A site that mixes lysines and arginines with exposed hydrophobic side chains asks a binder to cover the greasy patches without burying unpaired charge. Protein LURP-one-related 7 from Arabidopsis thaliana poses this problem to a nanobody. Nothing here is measured: the structures are predictions, and every effect on binding is a computed judgement of the modelled interface.

Target sequence: MADSETPYHPDPEDLRRIPVDLFASKKLPGLSSGDLGFADSSEHLVFILRKSSSSLKSLLDSSGVPLFSISRLHNGVWELHKGDVEKRKDLVLTVKRTSKRFSKTESEVSFAGESSENLVIKGVPFQKSCTIYSQDSIVAQTSLMYKLRQIYVGRSKFRLTIFPGSIDHSLVVAMVAIFLQG

Starting nanobody, numbered sequentially along the chain: ELQLVESGGGLVQAGGSLTVSCAASGFTFDDYAMGWSRQAPGKERELVAGITSGGSTYYADTVKGRFTISRDNAKNTLYLQMNSLKPEDTAMYYCAADEYFGSEWSDFDYWGQGTQVTVSG

Here is the predicted structure of the unmutated complex.
């Protein structure tokens, strides 16, 4: 296999050996009112979460191009589709709560199409606590601690650390956004 | 456009119970994280309880086991059931809403005007 699904497998690309941090904030340079931005440590926007006029949300790239649409079904299952909220495209994944004990929540991510391993998300959504697992390996984790300098404008801030692996960062951000609302 | 109106506050004896409510309008209630904060005289505002759009809850340690937050999405109403009330629970109670997330009072963008709860003791 050219790419490893385990985050610990050596990768010849230097960027795949180090974790990536994204910082969520409602107030960042270039961010429109009502949006939630995910920026790098230099405050450059990487992803944007935007609410549509319905209950749907879009995940956009830094240029405002729609990557995914996020919707919640009546039964509490979340769906992620490619592309703009106005044009339904291929279903990418679903997220379903599988356990809730007091404030602790577990959810399962099921990818559409070919059978592949599901991911598990564990945490405390209201406290912005979220860890994504691929089997026993950690894919990504949020941080509740403000020991680092805050991004200047954040009132609803947290750090998302994405560990080296094969899962697209935009999918990770979408899964986190879904889990923390559930 | 967005409105949050609290009600149900009043005077209650120590050890008693009270339910406060928040009627919401002007937005899709189901999509918002909701919370209750309080501000006692001479103190800073604190988040007491919260609930995500998906129903996950949070309680401050000072109220855990005594207070219950709930939402009725069909009625666009947020509730806080307060049991075993203490004089220290005396405060103005504020309903709050945020479109994305909320874990501290400063995370919420929208607020009601508050309802006073006074616990005699």
């Amino acid at each position: 296999m050219a790419d490893s699904e385990t985050p610990y497998h050596p990768d010849p690309e230097d960027l795949r050996r180090i974790p990536v941090d994204l910082f969520a904030s409602k107030k960042l340079p270039g961010l429109s009112s009502g949006d939630l931005g995910f920026a790098d440590s230099s405050e450059h926007l990487v992803f944007i979460l935007r609410k549509s006029s319905s209950s749907l949300k879009s995940l956009l790239d830094s240029s405002g191009v729609p990557l995914f649409s996020i919707s919640r079904l009546h039964n509490g299952v979340w769906e992620l589709h490619k592309g703009d909220v106005e044009k339904r495209k291929d279903l990418v994944l679903t997220v379903k709560r599988t356990s809730k004990r007091f404030s602790k929540t577990e959810s399962e991510v099921s990818f559409a199409g070919e059978s592949s391993e599901n991911l598990v998300i564990k945490g405390v959504p209201f406290q912005k606590s979220c860890t994504i697992y691929s089997q026993d390996s950690i894919v990504a984790q949020t941080s509740l601690m403000y020991k680092l300098r805050q991004i200047y404008v954040g009132r609803s801030k947290f750090r998302l650390t994405i560990f080296p692996g094969s899962i697209d960062h935009s999918l990770v951000v979408a899964m986190v956004a879904i889990f923390l609302q559930g | 456009e967005l409105q949050l109106v609290e009600s149900g506050g009043g005077l209650v004896q120590a050890g008693g119970s009270l339910t406060v409510s928040c009627a919401a309008s002007g937005f899709t209630f189901d999509d918002y994280a909701m919370g209750w904060s309080r501000q006692a005289p001479g103190k800073e505002r604190e988040l007491v309880a919260g609930i995500t759009s998906g129903g996950s809850t949070y309680y401050a340690d000072t109220v855990k086991g005594r207070f219950t937050i709930s939402r009725d999405n069909a009625k666009n109403t947020l509730y806080l059931q307060m049991n075993s009330l203490k004089p220290e629970d005396t405060a103005m109670y504020y309903c709050a809403a945020d479109e994305y997330f909320g874990s501290e009072w400063s995370d919420f963008d929208y607020w009601g005007q508050g309802t006073q709860v006074t616990v005699s003791g």

At the start, the binder's CDR2 lies against target Pro125, Phe126 and the C-terminus, while CDR3 sets Tyr100 and Phe101 on a leucine-rich surface. Each candidate is built from, and compared with, the best design so far, called the parent. Mutations always refer to the binder.

The first candidate, p.Glu99Asp, shortens a CDR3 acid that grazes target Gly34, Lys51 and Lys57. Predicted affinity rises, and it becomes the parent. Asp99 only skims target Lys26, Lys51 and Lys57, so the contacts do not explain the gain.

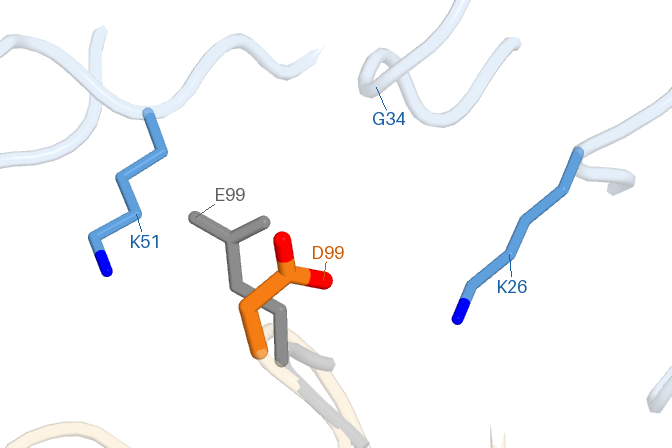
The p.Glu99Asp site, with the old side chain gray, the new one orange and target Lys26, Gly34 and Lys51 blue. Only one of the repeated predictions is pictured each time, with dashes for its possible hydrogen bonds; the text goes by what most predictions agree on, which may be fewer bonds.

In p.Asp30Glu/p.Tyr32Asp/p.Ser56Asn/p.Glu104Leu/p.Asp109Ile, the outgoing residues respectively brush target Arg72, hydrogen-bond to Lys51, engage Pro125 and Gly182, rest on Gln127 and pair with Lys26. This is expected to be a far weaker binder and is dropped. No reliable pose emerges, and the blame cannot be divided.

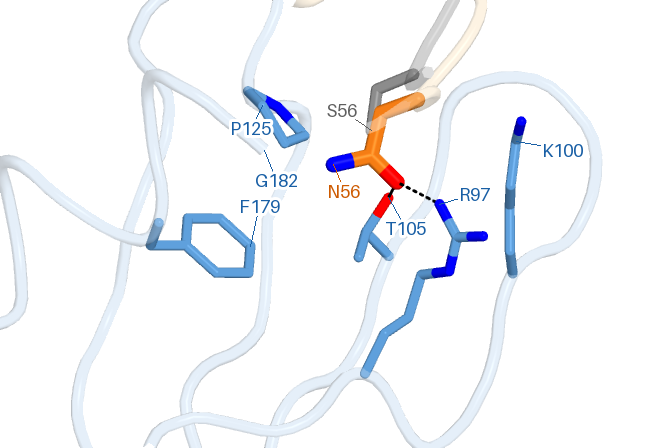
Mutation p.Ser56Asn beside target Arg97, Pro125 and Gly182.

Candidate p.Asp99Thr/p.Ser103Glu/p.Glu104Tyr changes two CDR3 residues with only glancing contacts, plus Glu104, which lies on target Gln127. The modelled interaction gets much weaker, so the parent stays. Thr99 hydrogen-bonds to target Lys26 and Tyr104 meets target Tyr146, but binder Thr52 and Phe101 lose target Gly182 and Ala177, suggesting a less favorable seating.

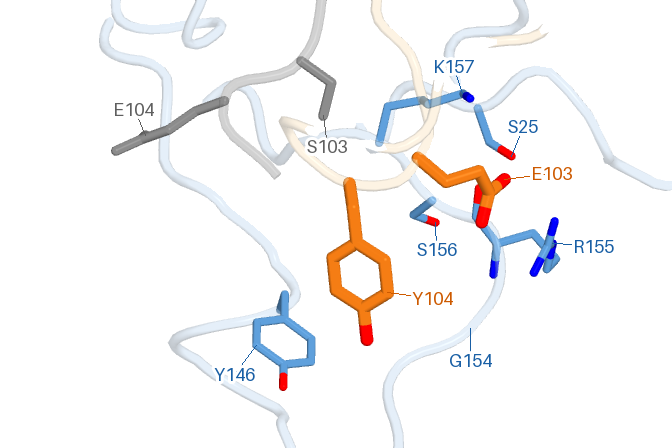
Mutations p.Ser103Glu/p.Glu104Tyr near target Tyr146 and Lys157, with the old binder overlaid on the new pose.

With p.Asp99Gln/p.Ser103Glu/p.Glu104Trp/p.Trp105Ser/p.Ser106Gly, those positions change along with Trp105, which rests on target Tyr146, and Ser106, which has no steady partner. Predicted affinity rises slightly, and all five are kept. Gln99 hydrogen-bonds to the backbone of target Gly34, and Trp104 lies against target Lys128, Leu144 and Lys157. These contacts may offset the loss of the old tryptophan's packing.

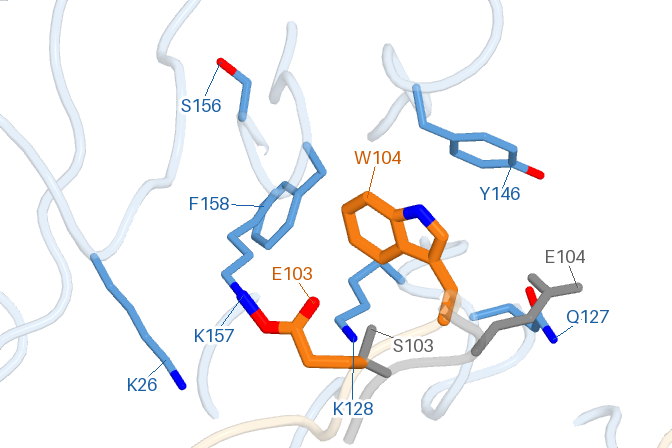
Mutations p.Ser103Glu/p.Glu104Trp among target Gln127, Lys128 and Lys157.

In CDR2, p.Thr57Ile replaces a residue whose backbone hydrogen-bonds to target Ser103. Predicted binding is essentially unchanged, and threonine stays. Ile57 still reaches that serine through its backbone, which may be why the side chain matters little.

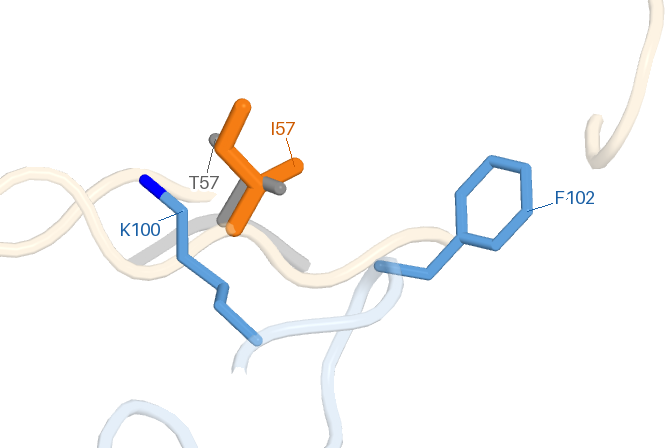
Mutation p.Thr57Ile next to target Lys100 and Phe102.

Candidate p.Gln99Leu/p.Tyr100Trp/p.Trp104Leu alters the glutamine bonded to target Gly34, the tryptophan against Lys128, and a tyrosine that covers target Leu36 and Leu49 while hydrogen-bonding to nearby backbone. Predicted affinity holds about level, and the parent is retained. Trp100 keeps the leucine packing and a bond to target Gly34, so it plausibly stands in for tyrosine. Leu99 makes no hydrogen bond, and Leu104 settles on target Gln127.

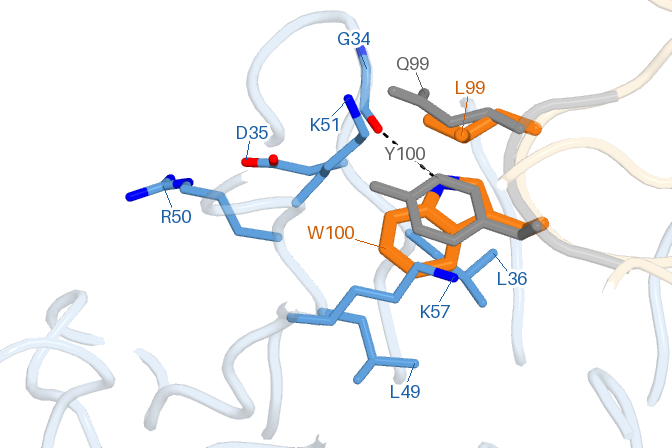
Mutations p.Gln99Leu/p.Tyr100Trp with target Gly34, Leu36 and Leu49.

The pair p.Thr52Arg/p.Tyr100Glu puts charges in place of that same tyrosine and of a threonine seated on target Pro125 and Phe126. It is predicted to diminish binding severely and is discarded. The pose is too uncertain to read, but either charge could be a poor match for these largely nonpolar surfaces.

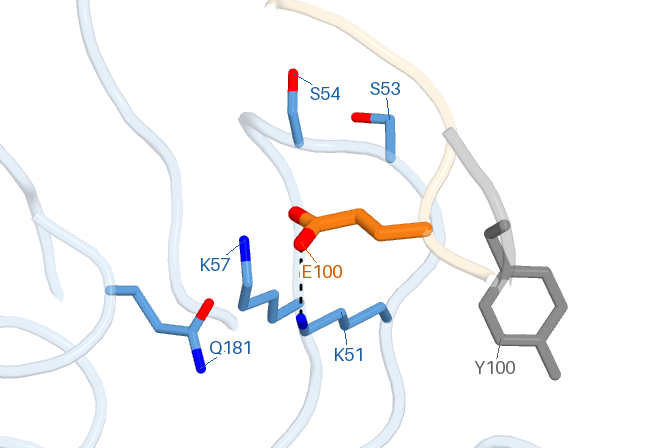
Mutation p.Tyr100Glu near target Lys51 and Lys57, with the old binder overlaid on the new pose.

Mutation p.Gly54Asn adds a side chain where the CDR2 backbone hydrogen-bonds to target Arg97 and Gln181. Predicted affinity falls sharply, so glycine remains. Asn54 makes contacts with target Arg72, Trp78, Gln181 and Gly182, yet binder Asp30 loses Arg72 and framework Leu47 leaves target Phe126. The extra bulk probably displaces the binder, at a cost that local contacts cannot repay.

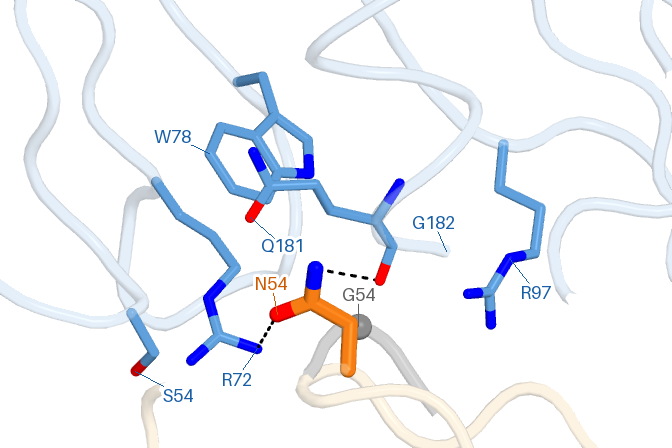
Mutation p.Gly54Asn amid target Arg72, Trp78 and Gln181.

In p.Ser53Glu/p.Trp104Tyr, the outgoing serine hydrogen-bonds to target Arg72 and Gln181, and the tryptophan touches Lys128, Leu144 and Lys157. The candidate is predicted to bind more tightly and becomes the parent. Glu53 forms salt bridges with target Lys57 and Arg72 and leans on Trp78, while Tyr104 moves to target Tyr146 and Gln150. An acid between two bases is an attractive explanation, though neither mutation is tested alone.

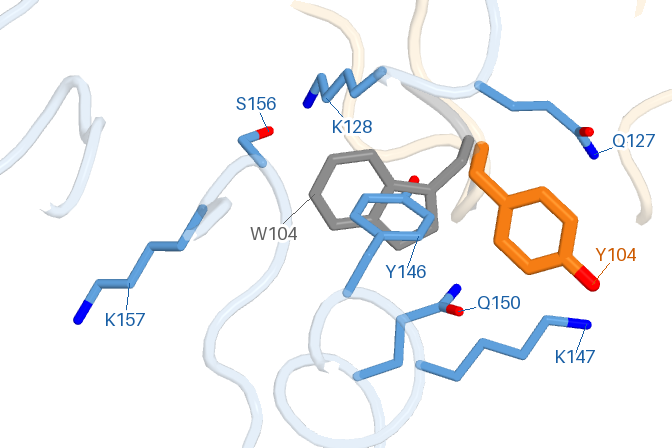
Mutation p.Trp104Tyr with target Lys128, Tyr146 and Gln150.

Candidate p.Tyr100Trp/p.Glu103Met replaces a tyrosine bonded to the backbone of target Gly34, Leu49 and Lys51, and an acid paired with target Lys128. The modelled interaction gets weaker, and neither is kept. Trp100 retains only the Gly34 bond, and Met103 touches the lysine without balancing its charge. Either polar loss could be responsible.

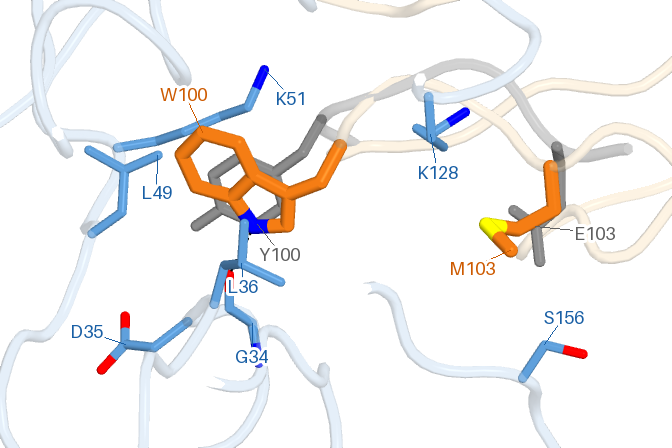
Mutations p.Tyr100Trp/p.Glu103Met beside target Gly34, Leu49 and Lys128.

The pair p.Tyr104Trp/p.Ser105Pro changes residues resting on target Tyr146 and Gln150, and on Arg155, respectively. It is expected to be a weaker binder and is set aside. Trp104 keeps target Tyr146, Pro105 has no lasting contact, and binder Glu53 loses its salt bridge to target Arg72. Proline may constrain the loop in a way that carries across the interface.

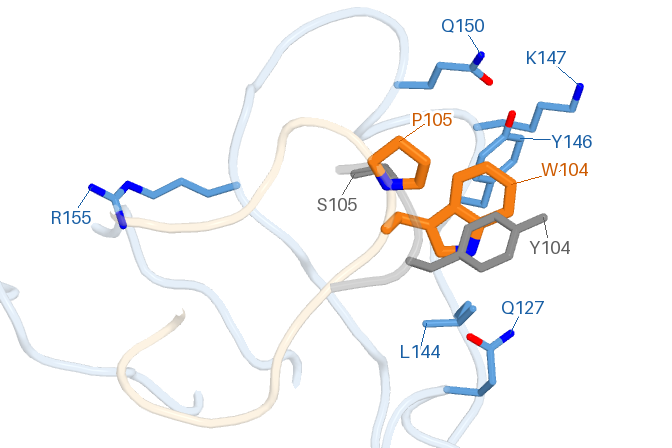
Mutations p.Tyr104Trp/p.Ser105Pro near target Tyr146, Gln150 and Arg155.

With p.Tyr100Trp/p.Asp107Ser, the backbone-bonding tyrosine changes together with an aspartate paired with target Arg155. Predicted affinity falls slightly, leaving the parent in place. Trp100 packs broadly, from target Lys26 to Lys57, but Ser107 merely grazes target Val153. The missing salt bridge may outweigh the added packing.

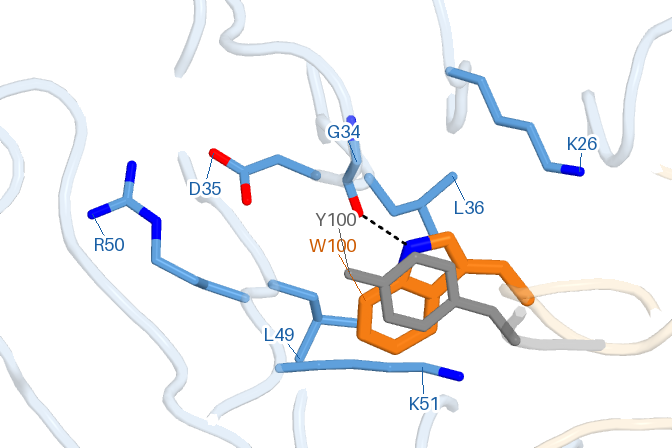
Mutation p.Tyr100Trp among target Lys26, Leu36 and Leu49.

Candidate p.Ala97Arg/p.Tyr100Trp alters that tyrosine and a CDR3 alanine with no steady target contact. It is predicted to boost binding, and both mutations carry forward. Trp100 lies along target Leu49, Arg50, Lys51 and Lys57 and hydrogen-bonds to Gln181 and, through its backbone, Lys26. Binder Asp31 gains a salt bridge with target Lys51. The binder's new Arg97 finds no target partner, but since earlier Trp100 candidates bring no gain, it may help indirectly by shaping the loop.

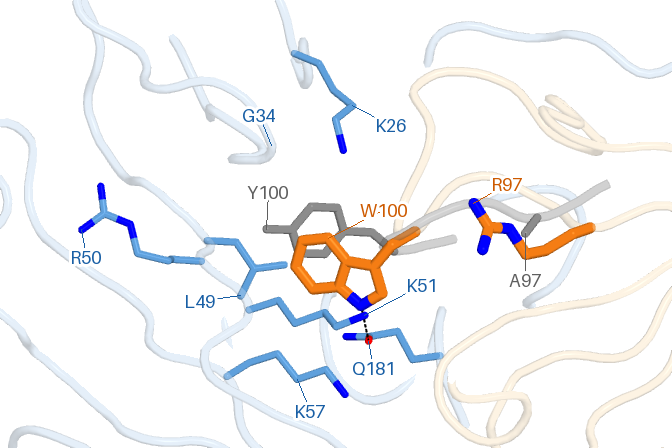
Mutations p.Ala97Arg/p.Tyr100Trp with target Leu49, Lys51 and Gln181.

In p.Gly35Ala/p.Lys64Arg/p.Tyr104Trp, the glycine has no regular partner, the framework lysine lies on target Phe102, and the tyrosine now touches target Arg155 and Ser156. The modelled interaction is about as strong as before, so the parent stands. Arg64 preserves the lysine's packing, Ala35 skims target Phe126, and Trp104 shifts to target Lys147 and Lys157, apparently an even trade.

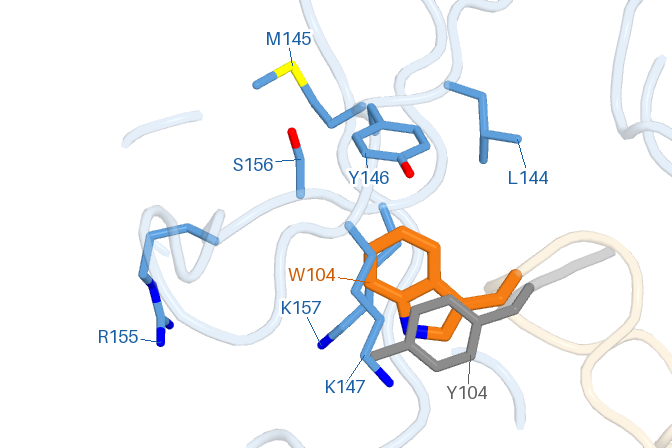
Mutation p.Tyr104Trp beside target Lys147, Arg155 and Lys157.

Candidate p.Tyr59Gln/p.Gly102Asp/p.Tyr104Ile replaces a tyrosine on target Phe102, a glycine brushing target Lys26 and Lys128, and the tyrosine on Arg155 and Ser156. It is predicted to bind far more weakly and is rejected. Gln59 keeps the old contacts, but Ile104 moves to target Lys27 and binder Glu53 loses its salt bridge to target Lys57. Asp102 forms no salt bridge, and removing its glycine may distort CDR3.

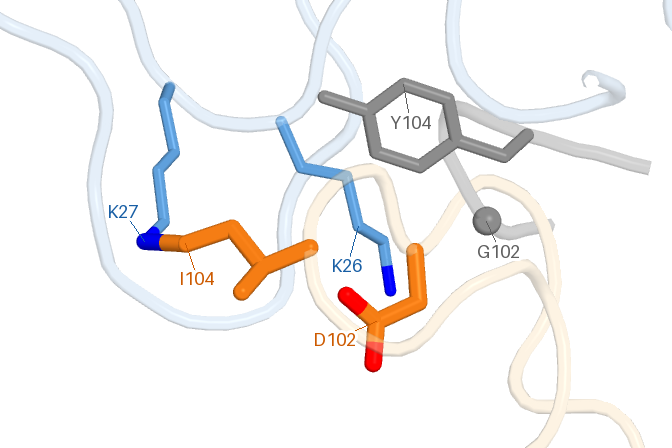
Mutations p.Gly102Asp/p.Tyr104Ile near target Lys26 and Lys27, with the old binder overlaid on the new pose.

The pair p.Phe27Arg/p.Tyr104Trp changes a CDR1 phenylalanine without steady target contact and the tyrosine against target Arg155 and Ser156. Predicted affinity rises, and both are adopted. Binder Arg27 has no steady partner either, and Trp104 only grazes target Lys157, although Phe101 gains target Lys128. The mutated residues' contacts leave this result unexplained.

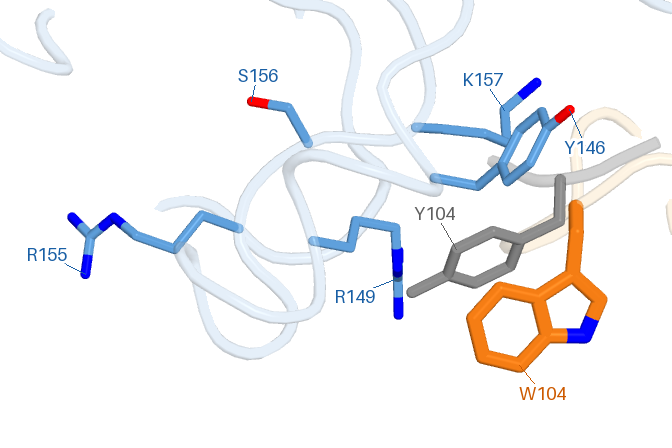
Mutation p.Tyr104Trp with target Arg155, Ser156 and Lys157.

That candidate is the best overall and is expected to be a far stronger binder than the starting nanobody, with a confidently modelled interface. It carries p.Phe27Arg/p.Ser53Glu/p.Ala97Arg/p.Glu99Gln/p.Tyr100Trp/p.Ser103Glu/p.Glu104Trp/p.Trp105Ser/p.Ser106Gly.

Final sequence: ELQLVESGGGLVQAGGSLTVSCAASGRTFDDYAMGWSRQAPGKERELVAGITEGGSTYYADTVKGRFTISRDNAKNTLYLQMNSLKPEDTAMYYCARDQWFGEWSGDFDYWGQGTQVTVSG

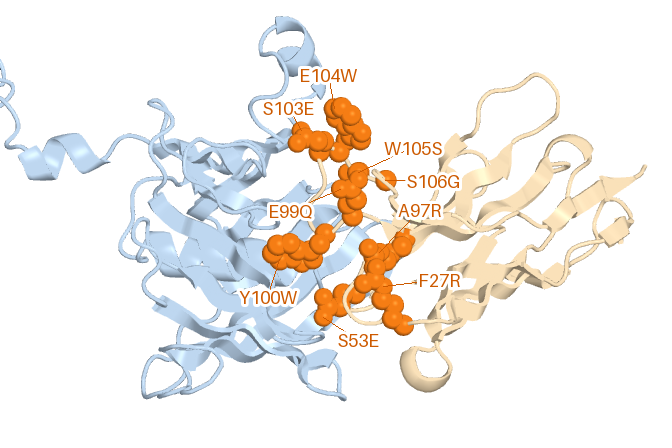
The whole final complex, with the target pale blue, the binder pale orange and side chains that differ from the start as orange spheres.

The predictions favor a binder anchored by two CDR3 aromatics and a close-fitting CDR2. Position 100 suits a large ring that can also hydrogen-bond, tyrosine or tryptophan depending on its neighbors. Phe101, never varied, covers target Leu36, Leu49, Phe158 and Leu180. In CDR2, the favored arrangement is Thr52 on target Pro125 and Phe126, glutamate at 53 between target Lys57 and Arg72, and glycine at 54, whose backbone bonds to target Arg97 and Gln181. Binder Ala33, Leu47 and Tyr58 complete the cover of target Phe126, while Asp31 and Tyr32 engage target Lys51.

The models argue against added bulk at binder position 54 and, less cleanly because the mutations come in groups, against charge at 52 or 100, aspartate at 102 and proline at 105. Position 104 keeps changing partners and shows no consistent preference between tyrosine and tryptophan. Above all, the predictions favor mutations that leave both anchors seated, since new contacts at one residue can come with larger losses elsewhere.